Substitutions in a minibinder against a bacterial dinitrogenase iron-molybdenum cofactor biosynthesis protein

Target, dinitrogenase iron-molybdenum cofactor biosynthesis protein: MIAIPLSKEDSTVISDLYGNAPYFALLDLSSGYFNVKENIGCGNGLETAKCVEELGAKSTIFYHMGEGVFNHLNENKVKVYSAAKTYLTIEDIYRNILNKSCKVVTKENCESLLDSGTTSCSCECDKN

Starting binder: QSLEEELEELIEEFREMQEKIIEESKEKQYFIPAEIILEAEDLEIVLEEAEELAKDESLSEDRRELARIVVKMVRVQMKIRAQ

A model of the two together, with the target as the first chain:
Amino acid sequence: MIAIPLSKEDSTVISDLYGNAPYFALLDLSSGYFNVKENIGCGNGLETAKCVEELGAKSTIFYHMGEGVFNHLNENKVKVYSAAKTYLTIEDIYRNILNKSCKVVTKENCESLLDSGTTSCSCECDKN
Amino acid sequence: QSLEEELEELIEEFREMQEKIIEESKEKQYFIPAEIILEAEDLEIVLEEAEELAKDESLSEDRRELARIVVKMVRVQMKIRAQ
Repeated sequence: MIAIPLSKEDSTVISDLYGNAPYFALLDLSSGYFNVKENIGCGNGLETAKCVEELGAKSTIFYHMGEGVFNHLNENKVKVYSAAKTYLTIEDIYRNILNKSCKVVTKENCESLLDSGTTSCSCECDKN
Repeated sequence: QSLEEELEELIEEFREMQEKIIEESKEKQYFIPAEIILEAEDLEIVLEEAEELAKDESLSEDRRELARIVVKMVRVQMKIRAQ
């Protein structure tokens, strides 16, 4: 199951924002089934990561993500894909994952794929 | 009967089961079109996950049946690609 951030409950296009996305589509790659759930952590990157984990997602995808959010997801064994483009639909994401066209974010490549501008606030607790 | 005819019958079964699940659910349910599943370059990923879901007793019988239909569709598509 992959969590895909959405700006609206009825959107089929990935949100540019992750921690400020009010919804997630939870897509099952084996059947193409998905449903839409609220992001109870909306407005906070770390709480969003916890929300994604509590929804049972084994993977997620982003266009913009901070390093602190990535570190939390990665430590909890959630695979993180980079969307590389805006305006991808849920169908585009499905195709790209099944065709291995999405980059997997790792600790080795994360600096080139993540937004540095969101790390200082969301990582403040981790710096201690 | 040809593999293509078998696939078309399975695609119709898949759509019928999806419609049943959607109508019986009180929550919004969505499905990606069967054509998108069948266009995947790596059908083995879909097959492995569908085989696991088909035997997952935490799912409803209709969701397990949907997974069984996906297993059949993907296997027929693999045979078509191997020709």

All structures and changes in binding were predicted, not measured.

1. Glutamine in place of Tyr30 and serine in place of Arg63 rendered the starting binder less potent in predicted binding. The binder's loop residue Tyr30 had lain against target Phe34, sharing a backbone hydrogen bond, while Arg63 in helix 4 had formed a salt bridge with target Asp28 and contacted target Tyr33. Serine could not supply that charge, but the variant could not be placed reliably, so the cause stayed uncertain. The starting design remained the current lead.

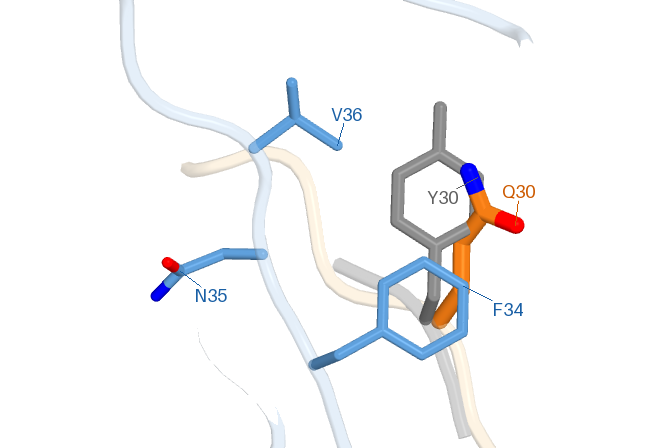
Glutamine in place of Tyr30 near target Phe34, Asn35 and Val36, with the old side chain gray, the new one orange and target residues blue. These views use one predicted model apiece and draw its polar contacts as dashes; the text follows the consensus of the predictions, so the two can differ.

2. For lysine in place of Pro33 and arginine in place of Ala50, the model expected binding to fall. Pro33 in helix 2 had only grazed target Glu91, as had Ala50 in helix 3 with target Ser30. Long, charged side chains may have been hard to accommodate, though no dependable complex emerged to show this. Neither was kept.

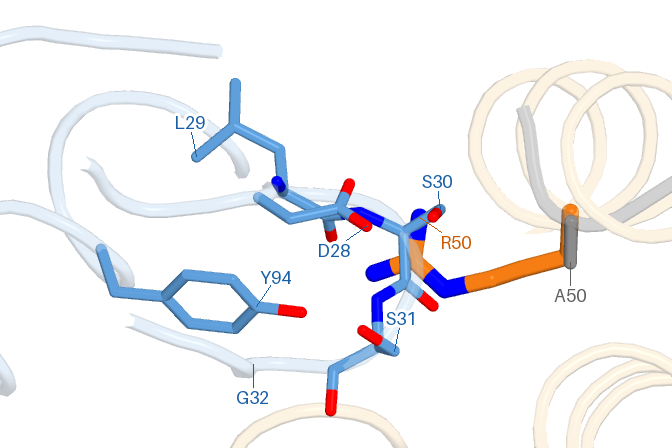
Arginine in place of Ala50, overlaid on the earlier design's pose, with target Asp28 through Gly32 and Tyr94.

3. Predicted binding, given asparagine in place of Ile36 and histidine in place of Glu41, dropped. Ile36 in helix 2 had rested against target Glu91, Tyr94 and Arg95, and the loop backbone at Glu41 had hydrogen-bonded to target Asn99. Polar asparagine plausibly covered the target helix less well, but the variant's position was uncertain, and it was set aside.

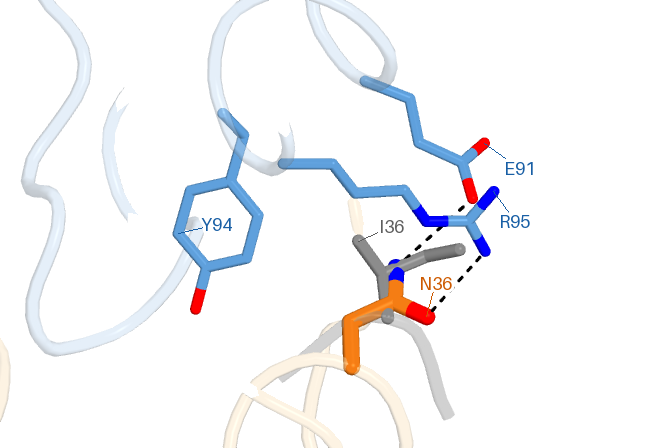
Asparagine in place of Ile36, with target Glu91, Tyr94 and Arg95.

4. Aspartate in place of Glu39, with leucine in place of Asp42, appeared detrimental to modelled binding. Glu39 in helix 2 had scarcely reached target Asn99, whereas the loop residue Asp42 had formed a salt bridge with target Lys100. Leucine could not make that pairing, but without a trustworthy structure neither substitution could be blamed. Both were dropped.

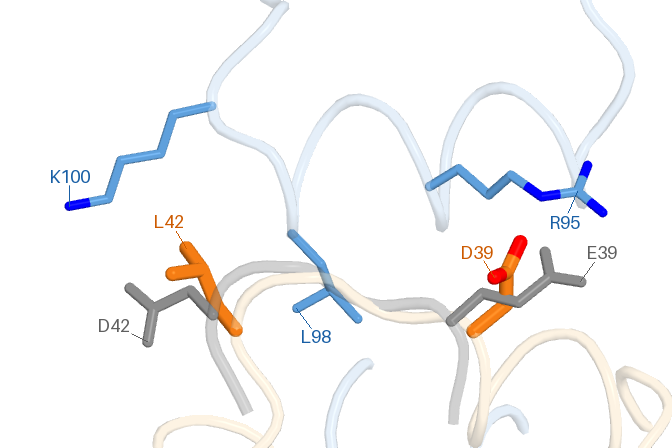
Leucine in place of Asp42 and aspartate in place of Glu39, with target Arg95, Leu98 and Lys100.

5. This variant carried lysine in place of Glu12 and asparagine in place of Leu53, and the computed verdict was strongly stabilizing for binding. Position 12 in helix 1 had no lasting target contact in either form. In helix 3, Leu53 had merely brushed target Asp28 and Ser30, but asparagine hydrogen-bonded to both. Matching an amide to this polar patch was the likelier source of the gain, though it was not tested alone. Binder Ile45 also gained contact with target Leu29, while binder Asp42 lost its salt bridge. The variant became the current lead.

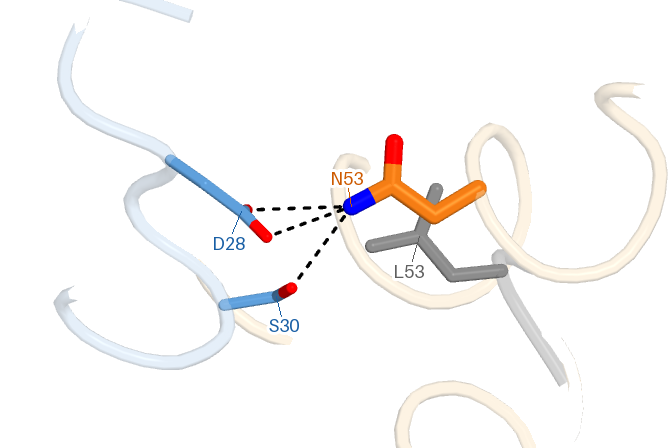
Asparagine in place of Leu53, with target Asp28 and Ser30.

6. Alanine in place of Glu27 and serine in place of Glu49 rendered the binder far less potent in predicted binding. The loop residue Glu27 had only skimmed target Tyr33 and Asn35. Glu49 in helix 3, despite the like charge of nearby target Asp28, had hydrogen-bonded to the target backbone at Met1 and Leu29. Serine lost both bonds, probably for lack of reach, and binder Phe31 also left target Tyr33. The current lead stood.

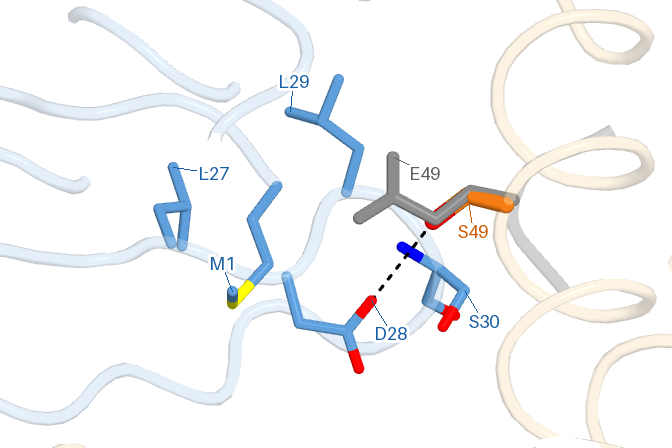
Serine in place of Glu49, with target Met1 and Leu27 through Ser30.

7. For arginine in place of Gln18 and threonine in place of Val70, the model expected binding to rise. Position 18 in helix 1 stayed in marginal contact with target Ser31. In helix 4, threonine preserved valine's contact with target Ser30 and added a hydrogen bond to its backbone, while binder Ile32 gained contact with target Phe34. Adding a hydroxyl with little change in shape may have helped, although the substitutions were not separated. Both entered the current lead.

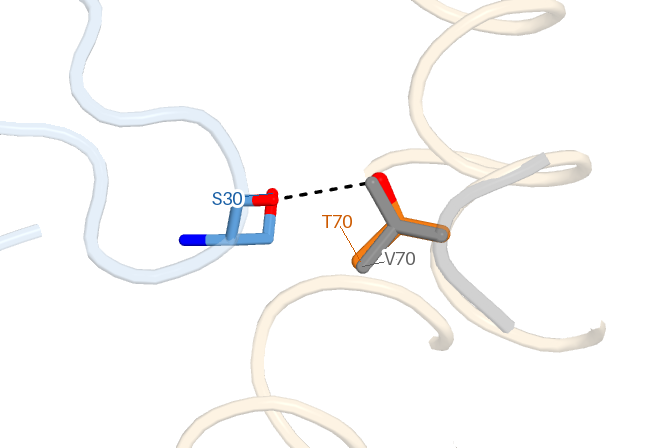
Threonine in place of Val70, with target Ser30.

8. Predicted binding, given glycine in place of Lys26 and aspartate in place of Glu35, stayed about level. Neither position 26 in the loop nor position 35 in helix 2 engaged the target consistently before or after, which probably explained the indifference. Neither substitution was carried forward.

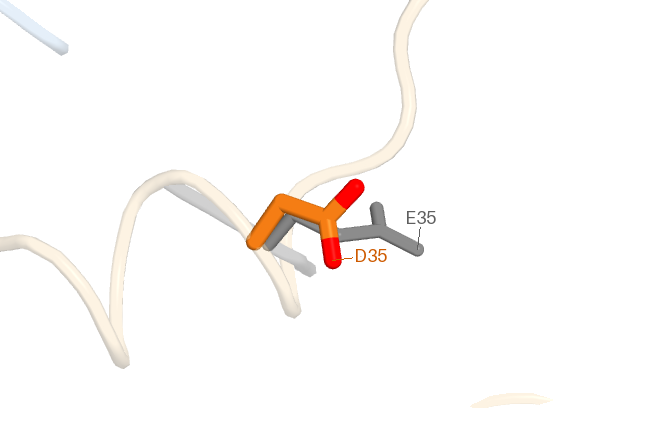
Aspartate in place of Glu35, with no target residue near enough to draw.

9. Leucine in place of Ile45, with alanine in place of Val76, appeared inconsequential for modelled binding. In helix 3, leucine met target Leu29 as isoleucine had, suggesting that either hydrophobic shape served. Position 76 in helix 4 made no stable contact. Binder Ile32 picked up target Leu27, and binder Glu49 stopped resting against target Asp28. The current lead was unchanged.

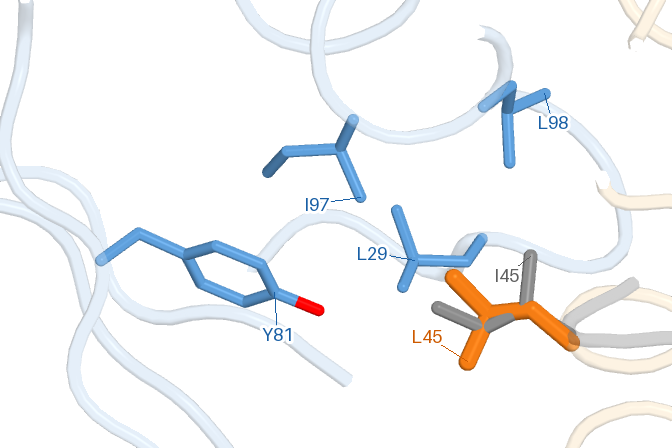
Leucine in place of Ile45, with target Leu29, Tyr81, Ile97 and Leu98.

10. This variant combined glutamate in place of Tyr30 with alanine in place of Val76, and the computed verdict was destabilizing for binding. Glutamate retained both the backbone hydrogen bond and the packing with target Phe34, so the contacts did not explain the loss. Because Ala76 had been tolerated in the previous variant, suspicion fell on exchanging an aromatic ring for a charge. The pair was discarded.

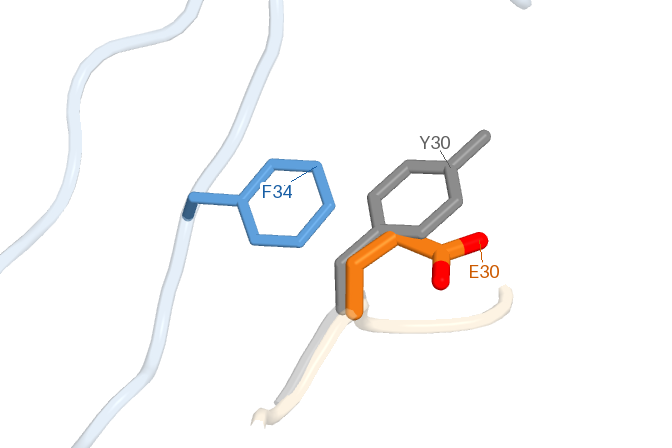
Glutamate in place of Tyr30, with target Phe34.

11. Isoleucine in place of Phe31 and serine in place of Glu49 rendered the binder much less potent in the prediction. The loop residue Phe31 had leaned on target Tyr33, whereas isoleucine only grazed target Gly32. Ser49 bonded to the target backbone at Ser30 instead of Met1 and Leu29. Neither that bond nor new ones elsewhere appeared to compensate: binder Arg18 bonded to target Ser31, and binder Ile21 and Ile22 also reached target Tyr33. The current lead stood.

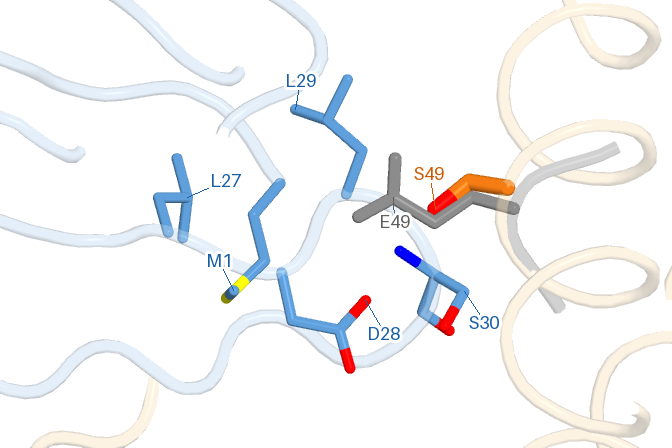
Serine in place of Glu49, beside target Met1 and Leu27 through Ser30.

12. For asparagine in place of Asp42 and alanine in place of Glu49, the model expected binding to fall sharply. Asn42 preserved the loop's backbone bond with target Leu98 and its contact with target Lys100. Alanine, lacking a polar side chain, surrendered the bonds to target Met1 and Leu29, the more probable cause. Binder Gln29 also lost its hydrogen bond to target Tyr33. Neither substitution was kept.

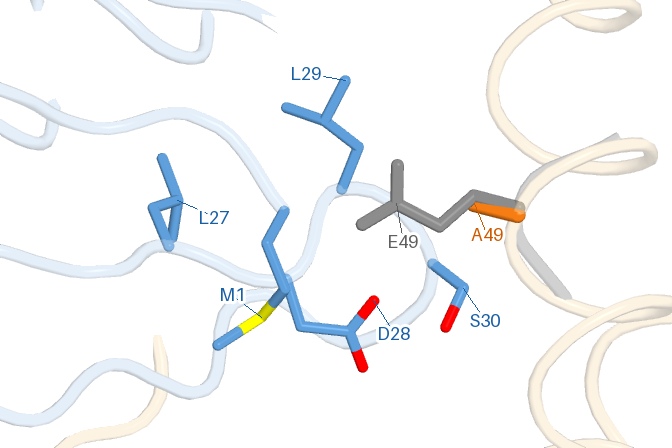
Alanine in place of Glu49, with target Met1 and Leu27 through Ser30.

13. Predicted binding, given isoleucine in place of Glu41 and methionine in place of Glu49, dropped steeply. Ile41 held on to target Asn99 but lost the backbone bond with target Leu98. Methionine made neither of Glu49's hydrogen bonds, suggesting that length without a carboxylate was insufficient. Binder Ile37 gained contact with target Tyr94, but binder Ile45 left target Leu29 and binder Thr70 lost its hydrogen bond. The variant was set aside.

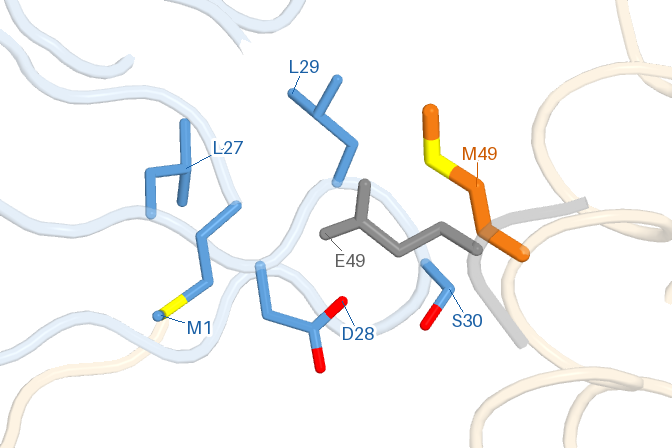
Methionine in place of Glu49, with target Met1 and Leu27 through Ser30.

14. Arginine in place of Gln29, with tryptophan in place of Glu39, appeared detrimental to computed binding. In the current lead, the loop residue Gln29 hydrogen-bonded to target Tyr33, and Glu39 formed a salt bridge with target Arg95. Their bulkier replacements made only glancing contacts, and either loss could have mattered. Binder Ile32 also parted from target Phe34, and binder Thr70 lost its bond to target Ser30. Both substitutions were dropped.

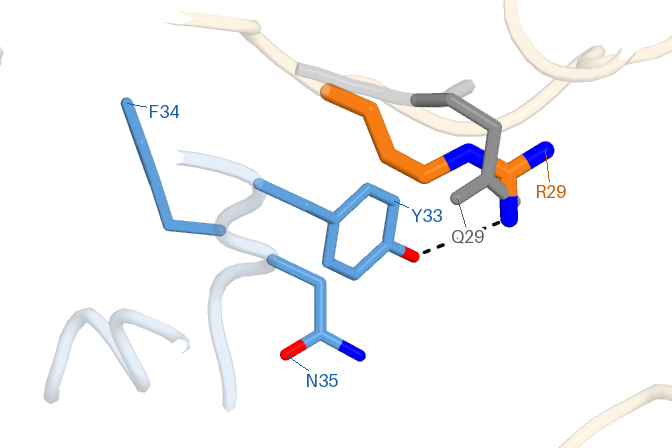
Arginine in place of Gln29, with target Tyr33, Phe34 and Asn35.

15. This variant carried methionine in place of Gln1 and aspartate in place of Ile32, and the computed verdict was stabilizing for binding. Position 1 had no persistent contact either way. The loop residue Ile32 had shared a backbone bond with target Gly32 and nestled among target Phe34, Ile90, Glu91 and Tyr94. Aspartate gave up all of this, and binder Phe31 moved from target Tyr33 into the vacated site. Binder Gln29 and Tyr30 lost their earlier hydrogen bonds, but in helix 1, Arg18 bonded to the backbone of target Ser31, and Ile21 and Ile22 settled against target Tyr33. Any benefit from aspartate therefore seemed indirect, perhaps arising from this rearrangement. The variant became the current lead.

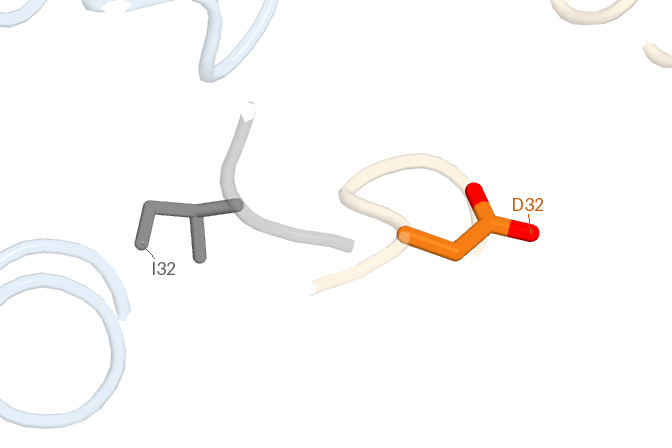
Aspartate in place of Ile32, with the old binder overlaid on the new pose and no target residue near enough to draw.

16. Leucine in place of Tyr30 and serine in place of Glu49 rendered the binder less potent in predicted binding. Tyr30 had contacted target Thr12 and Phe34, but the smaller leucine kept only Thr12. Serine again forfeited the bonds to target Met1 and Leu29. Both losses may have contributed, and the current lead stood.

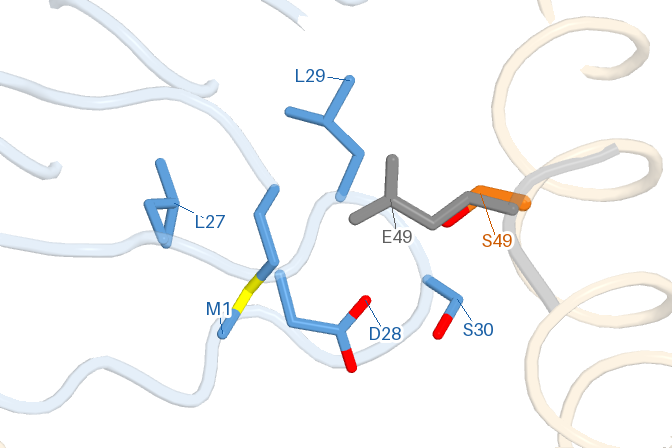
Serine in place of Glu49, near target Met1 and Leu27 through Ser30.

The best design was variant 15, predicted to bind far better than the start. It had acquired Met1, Lys12, Arg18, Asp32, Asn53 and Thr70.

Final binder: MSLEEELEELIKEFREMREKIIEESKEKQYFDPAEIILEAEDLEIVLEEAEENAKDESLSEDRRELARITVKMVRVQMKIRAQ

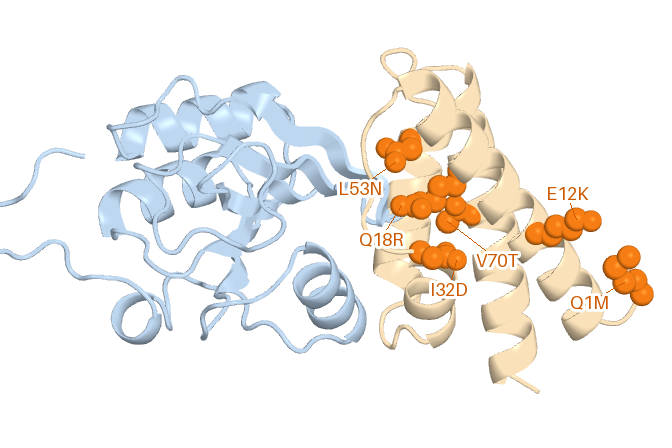
The final complex, with the target pale blue, the binder pale orange and side chains that differ from the start as orange spheres.

The predictions favored hydrogen-bonding side chains around target Asp28 through Ser31: glutamate at binder position 49, asparagine at 53, threonine at 70 and possibly arginine at 18. Glu49 had the most consistent support, since every variant replacing it with serine, alanine or methionine fared worse, although each carried a second substitution.

Elsewhere, the favored interface was largely hydrophobic. Binder Ile21 and Ile22 covered target Tyr33, the aromatic binder residues Tyr30 and Phe31 met target Phe34, and binder Phe31, Pro33, Ile36, Ile37 and Val46 lined the target helix bearing Tyr94 and Leu98. Binder position 45 accepted isoleucine or leucine, and position 32 needed no contact once Phe31 filled its site.

On the evidence of paired substitutions, the predictions argued against losing the ring at binder position 30, making 36 polar, placing long positive side chains at 33 and 50, or giving up the polar contacts of binder Gln29 and Arg63. Above all, they favored keeping Glu49 despite the negative charge beside it on the target.